# An antibody Fv against 6-carboxy-5,6,7,8-tetrahydropterin synthase

The target is a bacterial 6-carboxy-5,6,7,8-tetrahydropterin synthase, with this sequence: MAPRTVHVVREMSFSAARSLPHVWGGRTGPHPYRVALTVAGEPDEKGIVVDWGVLDRLAAPVLGQLDGGDLVELLGTPSAEVIALWLVDQLEPVVPGLVSVQVWETDRASAVADVR

The starting binder has these heavy and light variable domains: VH: EVQLVESGGGVVQPGGSLRLSCVASGFTFSDYEMNWVRQAPGKGLEWVAFVRPTLGRQYYAESVRGRFTISRDDSKNTVFLQMDSLRPEDTAIYYCAKSGSGKNNLAGVLFLDHWGQGTLVTVSS VL: QSALTQPASVSGSPGQSITISCTGTSSDIGAYDFVSWYRQHPGEAPKAIIFDVSKRPSGISNRFSGSKFGNTASLTISGLQAEDEADYYCAALSLKPLLLFGGGTKVTVL

Predicted complex (target, then binder):
């Protein structure tokens, strides 16, 4: 009866360096950073929630601001938490239905920033 | 067919307040972002604010941030613009506009596919 | 925020083609393929004529076409007609503010 909401997840990446005081020699990188965008919506008649190509194009300039740079210079304290919050702030205005951004610190640890 | 009808414009003194309304029909209102765009007499278009459907988050141009509040009532198919601390430079025709993107469609992000006829706000002594 | 730069006016004779430029930066037109164009006849509300750089909404004549190269988007009106005499505004997605308008171009049909 009522439509059901589905969360869909799109993974992306960027490469950047980090100049953190507690990291080997104070700077590491560039490294690939793994990112996932979660978008909420109802499947249409074709079972589709969001056009992945459009989502990629909306995100690319935002990720491009981080790509190839030094995250300390760009963000100050570039923990996965800070990166995720910054990405939410940049993407939420242009991505309808954005629920969260997830950024991996390691293969097994990540931060998720919710849109609120 | 989409219709947007603005109301609430008028003449106020600097420092005063007005509340604009825009009643929508011809589409599923709760699925779409709604915008206010203004045009000062003899000048160009300036985007003012928009409000998202499901989460209700608001976004503002810097020129109005802290003074204007956009809101929506999906049960009445209506978007509002509360304008406080009005200044002479806020004098303009205020248009209500519908974004082209819906809940399942990202194409035309911040594309304003339908516009109302506007309501005039005059801020003068 | 800077407005997008458009010529103040453009003119042409009936049947000719004209092109209106809209110049931004690498943070708006150069960053995104989300450029739209609006036509406003005197005393009327704006009407959308192009979105996503080159797409026409339903009901818009194929005499209107759009393109972009680098930081500049262009609107071309072919087969110019008297009804095309109006003000034309470009708009582009930007990260802040979210929607930038150009200053507008008055099109005159000679």
């Amino acid at each position: 009866m009522a439509p059901r909401t589905v969360h869909v997840v799109r993974e992306m990446s960027f490469s950047a360096a980090r100049s953190l005081p507690h990291v080997w020699g104070g700077r590491t990188g560039p490294h690939p950073y793994r990112v996932a965008l979660t978008v909420a919506g109802e499947p249409d008649e074709k079972g589709i929630v969001v056009d992945w190509g459009v989502l990629d194009r909306l995100a690319a300039p935002v990720l491009g601001q981080l790509d190839g740079g030094d995250l300390v210079e760009l963000l100050g304290t570039p923990s996965a938490e800070v990166i995720a919050l910054w990405l939410v702030d940049q993407l939420e205005p242009v991505v309808p239905g954005l629920v969260s951004v997830q950024v991996w610190e390691t293969d097994r640890a990540s931060a998720v920033a919710d849109v609120r | 067919e989409v219709q947007l009808v603005e109301s609430g414009g008028g003449v106020v003194q600097p420092g005063g307040s007005l509340r604009l309304s825009c009643v929508a029909s011809g589409f599923t209102f709760s699925d779409y972002e709604m915008n206010w765009v203004r045009q000062a007499p003899g000048k160009g278009l300036e985007w003012v604010a928009f409000v998202r459907p499901t989460l209700g988050r608001q976004y503002y141009a810097e020129s109005v941030r802290g003074r204007f509040t956009i809101s929506r009532d999906d049960s009445k198919n209506t978007v509002f613009l509360q304008m406080d601390s009005l200044r002479p430079e806020d004098t303009a025709i205020y248009y209500c506009a519908k974004s082209g993107s819906g809940k399942n469609n990202l194409a035309g992000v911040l594309f304003l596919d339908h516009w109302g006829q506007g309501t005039l706000v005059t801020v003068s002594s | 925020q800077s407005a997008l730069t458009q010529p103040a006016s453009v003119s042409g004779s009936p049947g000719q083609s004209i092109t209106i430029s809209c110049t931004g930066t690498s943070s708006d037109i150069g960053a995104y393929d989300f450029v739209s164009w609006y036509r406003q006849h005197p005393g009327e509300a704006p009407k959308a004529i192009i979105f996503d750089v080159s797409k026409r909404p339903s009901g818009i004549s194929n005499r209107f076409s759009g393109s972009k190269f680098g930081n500049t988007a262009s609107l071309t009106i072919s087969g110019l007609q008297a009804e095309d005499e109006a003000d034309y505004y470009c708009a582009a997605l930007s990260l802040k503010p979210l929607l930038l308008f150009g200053g507008g171009t008055k099109v005159t049909v000679l």

The site combines helical target residues (V54, L55, R57, L58, P61, V62, Q65 and E92 to V94) with loops (E42 to D44, I48 to D51, V95, P96 and R116). Numbering runs sequentially along each chain, not by an antibody scheme. All structures and binding changes here are a model's predictions, not observations. Each step is compared with the incumbent, the best design so far.

## The E92–P93 patch and the hydrophobic face

Step 1. Heavy Y59 lies against target E92 and P93 and hydrogen-bonds to E92. If the starting design acquires Y to W at position 59, which way does binding move?

Prediction: Sharply upward, and this variant becomes the incumbent. W59 touches the same residues without the hydrogen bond. Heavy R52 loses its salt bridge to E92, while heavy L106 reaches target V95. The broader indole ring may cover the proline well enough to outweigh the polar losses.

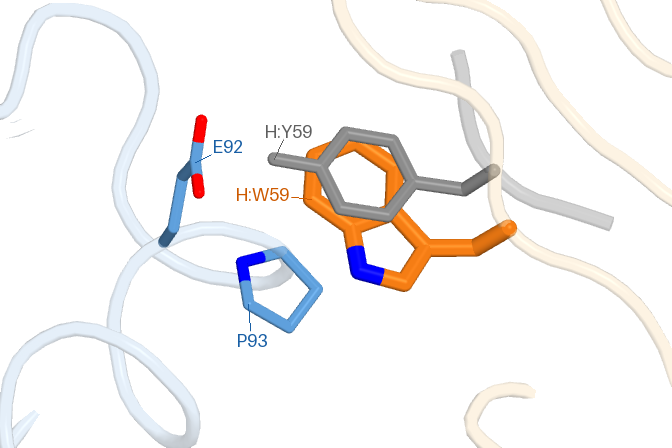
Y to W at heavy position 59 beside target E92 and P93, with the old side chain gray, the new one orange and target residues blue. In every panel, a dashed line is a polar contact in that particular model; only those that persist from model to model count as bonds in the text.

Step 2. Heavy L106 sits among target V50, V54, L55, L58, V95 and P96. Is it correct that L to M at position 106 outperforms the incumbent?

Prediction: No, it is on par, and leucine stays. Methionine reaches target V39 but leaves V95 and P96, apparently an even trade of hydrophobic contacts.

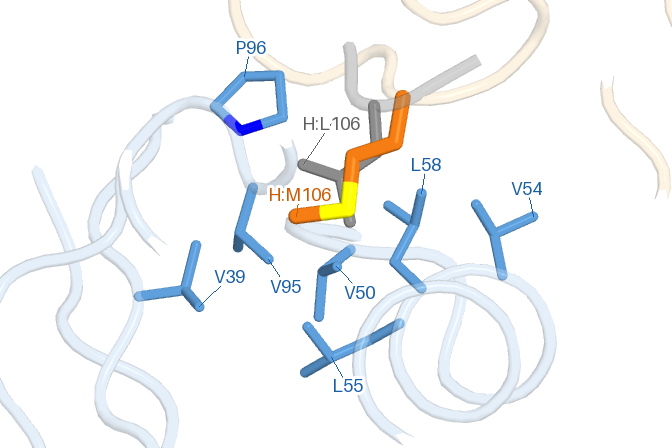
L to M at heavy position 106, among target V39, V50, V54, L55, L58, V95 and P96.

Step 3. Light Y32 rests on target L58 and P61 and hydrogen-bonds to the L58 backbone. Does Y to F at position 32 weaken or strengthen the association?

Prediction: Neither, so tyrosine stays. Phenylalanine keeps the ring contacts, though the hydrogen bond goes, along with some heavy-chain contacts to target P93, V94 and V95. The ring seems to matter more than its hydroxyl.

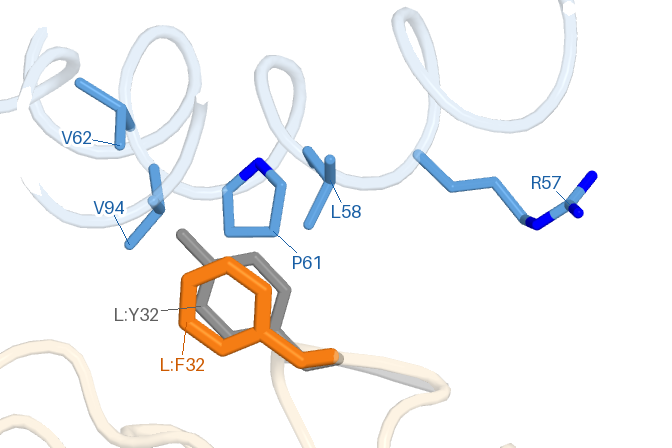
Y to F at light position 32, near target L58, P61 and V62.

## The heavy-chain loops

Step 4. Heavy N104 touches target E42 and hydrogen-bonds to its backbone, while heavy V109 meets target V94 and P96. What is the expected effect of N to H at position 104 together with V to H at position 109?

Prediction: Enhanced binding, and both mutations enter the incumbent. H104 keeps the bond to E42 and now leans on target D44. H109 retains valine's contacts and adds a hydrogen bond to the V94 backbone, although heavy L106 slips away from target V54 and V95. Histidine's ability to both pack and hydrogen-bond may help, but this step cannot credit either mutation alone.

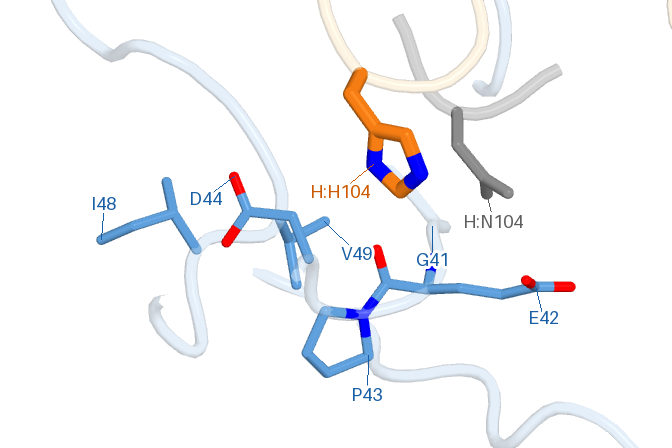
N to H at heavy position 104, near target E42, P43, D44 and V49.

Step 5. Heavy L55 only grazes target R116. If the incumbent acquires L to F at position 55, where does binding go?

Prediction: Probably nowhere, and leucine is retained. The ring settles against R116, but this contact, apparently at the edge of the site, seems to add little.

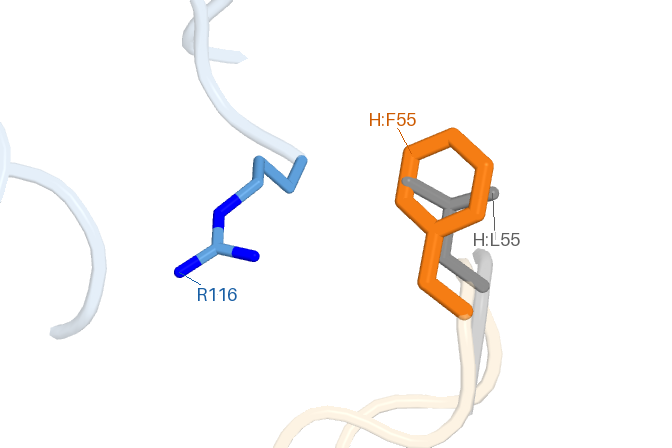
L to F at heavy position 55, beside target R116.

Step 6. Heavy L106 now contacts target V50, L55, L58 and P96, and heavy A107 brushes V54 and L58. Does L to I at position 106, with A to G at position 107, outperform the incumbent?

Prediction: No, it underperforms, and both mutations are dropped. I106 keeps leucine's partners and adds V54, while G107 skims target L58 and V94. These contacts do not explain the decline. Isoleucine's branching or glycine's flexibility could be responsible.

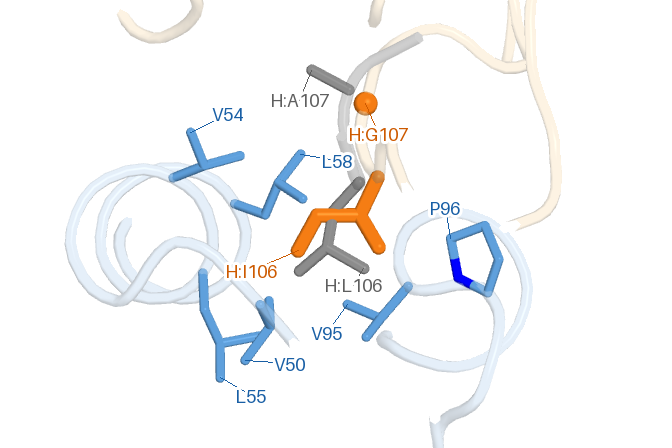
L to I at heavy position 106 and A to G at heavy position 107, near target V50, V54, L55, L58 and P96.

Step 7. Heavy R52 hydrogen-bonds to the backbone of target E92 and P93 and touches P96. Heavy H109 bonds to the target V94 backbone and touches V94 and P96. Do R to S at position 52 and H to F at position 109 together weaken or strengthen the association?

Prediction: They weaken it greatly, and the incumbent stands. The model cannot place this variant reliably, so its contacts are unknown. Serine is probably too short to replace arginine, and phenylalanine's ring cannot make histidine's hydrogen bond, but the blame cannot be divided here.

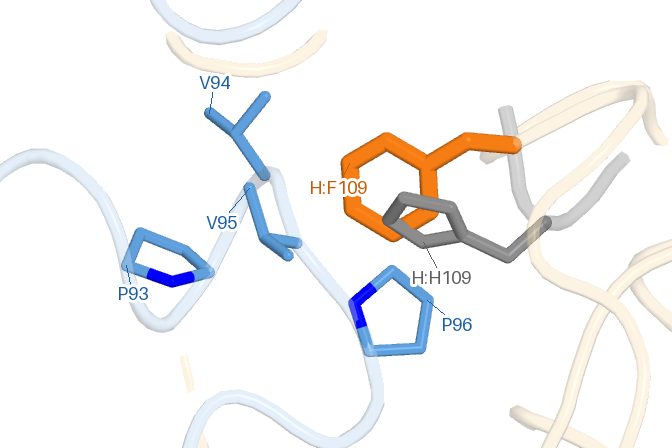
H to F at heavy position 109, laid onto the earlier design's pose beside target P93, V94, V95 and P96.

## Around target L58 and V94

Step 8. Light F34 lies against target L58. In brief, what should F to N at position 34 do to binding?

Prediction: Diminish it, so phenylalanine stays. Asparagine hardly reaches L58. Light D33 gains a salt bridge to target R57, and heavy H104 a hydrogen bond to E42. Heavy H109 shifts its backbone partner from V94 to P93, while H104 leaves target D44 and light L95 leaves Q65. The polar gains apparently cannot repay the lost packing.

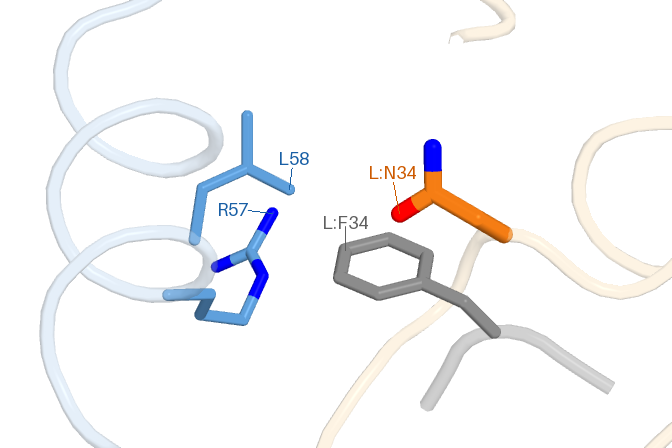
F to N at light position 34, beside target R57 and L58.

Step 9. Heavy H109 touches target V94 and P96 and bonds to the V94 backbone. If the incumbent acquires H to I at position 109, which way does binding move?

Prediction: Downward, most likely, and histidine is kept. Isoleucine meets target L58 and P96 but loses V94. Its side chain cannot hydrogen-bond, which plausibly accounts for the drop.

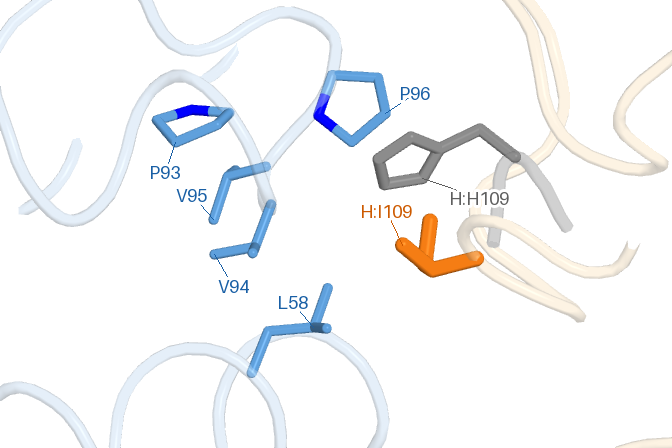
H to I at heavy position 109, among target L58, P93, V94, V95 and P96.

## CDR-H2 and CDR-L3

Step 10. Heavy F50 rests on target P93. Is it correct that F to V at position 50 outperforms the incumbent?

Prediction: No, it falls behind and is discarded. Valine makes no lasting contact with the target. Heavy K103 gains packing against target E42, while light L95 loses Q65. Valine is probably too short to cover the proline as the ring does.

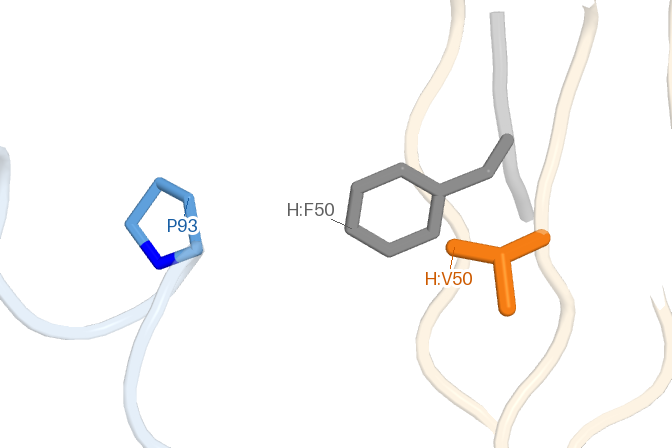
F to V at heavy position 50, beside target P93.

Step 11. Heavy R52 bonds to the backbone of target E92 and P93 and lies against P96. Does R to L at position 52, by itself, weaken or strengthen the association?

Prediction: It weakens it severely, so arginine remains. No dependable pose emerges. Leucine, like serine in step 7, lacks arginine's reach and guanidinium group, which suggests that those backbone hydrogen bonds anchor the complex.

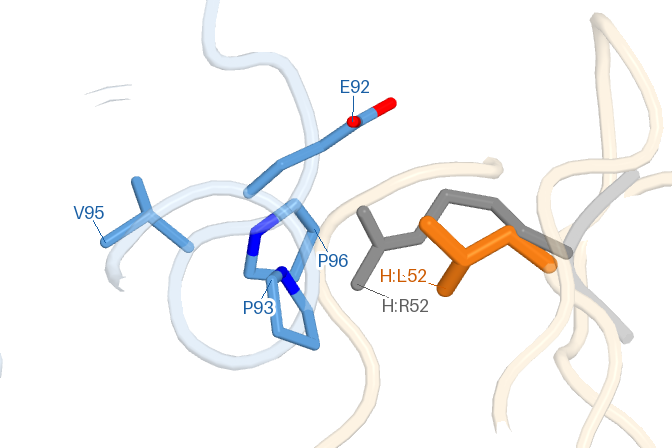
R to L at heavy position 52, laid onto the earlier design's pose beside target E92, P93, V95 and P96.

Step 12. Heavy R57 forms a salt bridge with target E92 and touches target R116 despite their like charges. Light L95 contacts target Q65. What is the expected effect of R to Y at heavy position 57 with L to D at light position 95?

Prediction: Greatly diminished binding, and neither mutation is kept. The variant's placement is too uncertain to read contacts from. Tyrosine cannot form the salt bridge, and aspartate brings charge to a spot where leucine packs, so either or both may be at fault.

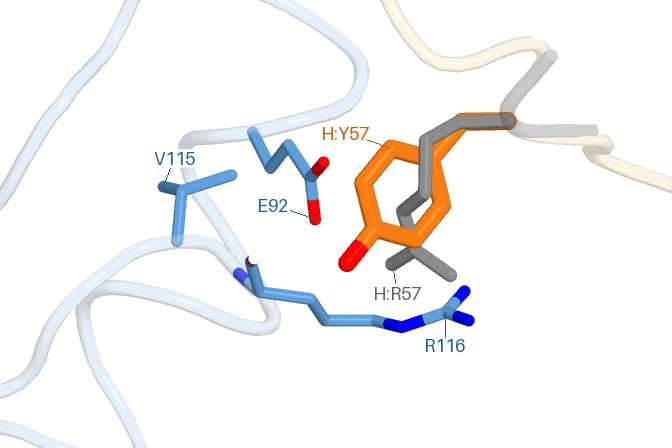
R to Y at heavy position 57, laid onto the earlier design's pose beside target E92, V115 and R116.

## CDR-H3 beside target P96

Step 13. Heavy H109 still packs against target V94 and P96, with its bond to the V94 backbone. If the incumbent acquires H to M at position 109, where does binding go?

Prediction: Downward, and histidine stays. Methionine touches target L58, V94 and P96 without the hydrogen bond. Heavy L106 regains target V54, but heavy F50 loses P93 and heavy H104 loses D44. As with isoleucine, hydrophobic contact seems a poor substitute for the backbone bond.

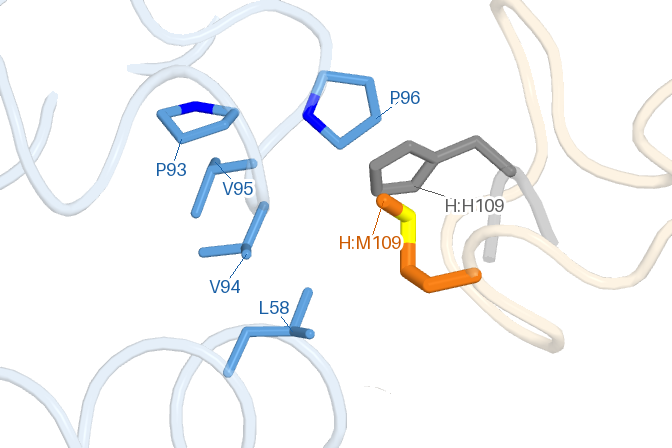
H to M at heavy position 109, among target L58, P93, V94, V95 and P96.

Step 14. Heavy G102 makes only faint contact with target P96. Does G to Y at position 102 outperform the incumbent?

Prediction: Yes, and it becomes the new incumbent. Tyrosine lies against P96, and heavy H104 gains a backbone-to-backbone hydrogen bond with target D51, though heavy K103 loses a salt bridge to E42. The ring probably covers proline surface that glycine leaves bare.

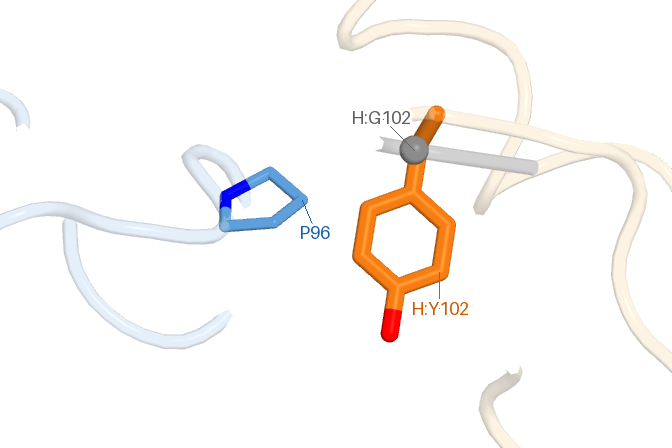
G to Y at heavy position 102, beside target P96.

## The whole interface

The best design carries four heavy-chain mutations: Y to W at position 59, G to Y at position 102, N to H at position 104 and V to H at position 109. It has a confidently modelled interface and is predicted to bind far better than the start.

Its sequence is: VH: EVQLVESGGGVVQPGGSLRLSCVASGFTFSDYEMNWVRQAPGKGLEWVAFVRPTLGRQWYAESVRGRFTISRDDSKNTVFLQMDSLRPEDTAIYYCAKSGSYKHNLAGHLFLDHWGQGTLVTVSS VL: QSALTQPASVSGSPGQSITISCTGTSSDIGAYDFVSWYRQHPGEAPKAIIFDVSKRPSGISNRFSGSKFGNTASLTISGLQAEDEADYYCAALSLKPLLLFGGGTKVTVL

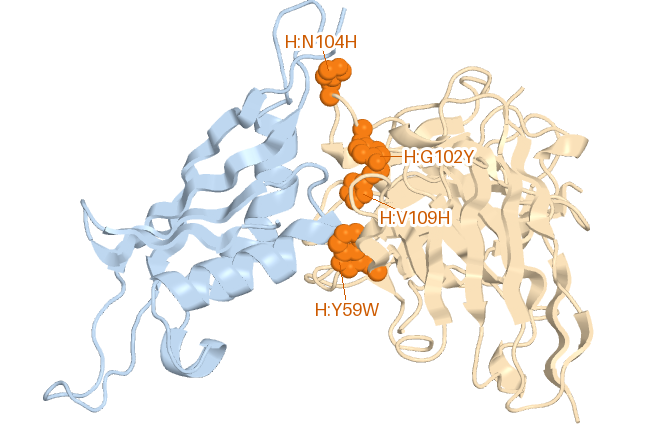
The final complex, with the target pale blue, the binder pale orange and side chains that differ from the start as orange spheres.

What does this target want from a binder?

The predictions favor aromatic rings against its prolines: heavy F50 and W59 on P93, heavy Y102 on P96, and tyrosine or phenylalanine at light position 32 on P61. The hydrophobic face around target L58 suits light F34 and leucine or methionine at heavy position 106.

They also favor side chains that hydrogen-bond to the target's backbone, above all heavy R52 at E92 and P93, then heavy H109 at V94. Heavy H104 sits by target D44, V49 and D51, though its own contribution is not isolated. Heavy R57, paired with target E92, and light L95, against P61, V62 and Q65, are safest kept, since replacing them together is predicted to be very costly.

The changes to avoid, by these predictions, are replacing heavy R52, putting an aliphatic side chain in place of heavy H109, and shrinking the rings at heavy position 50 or light position 34.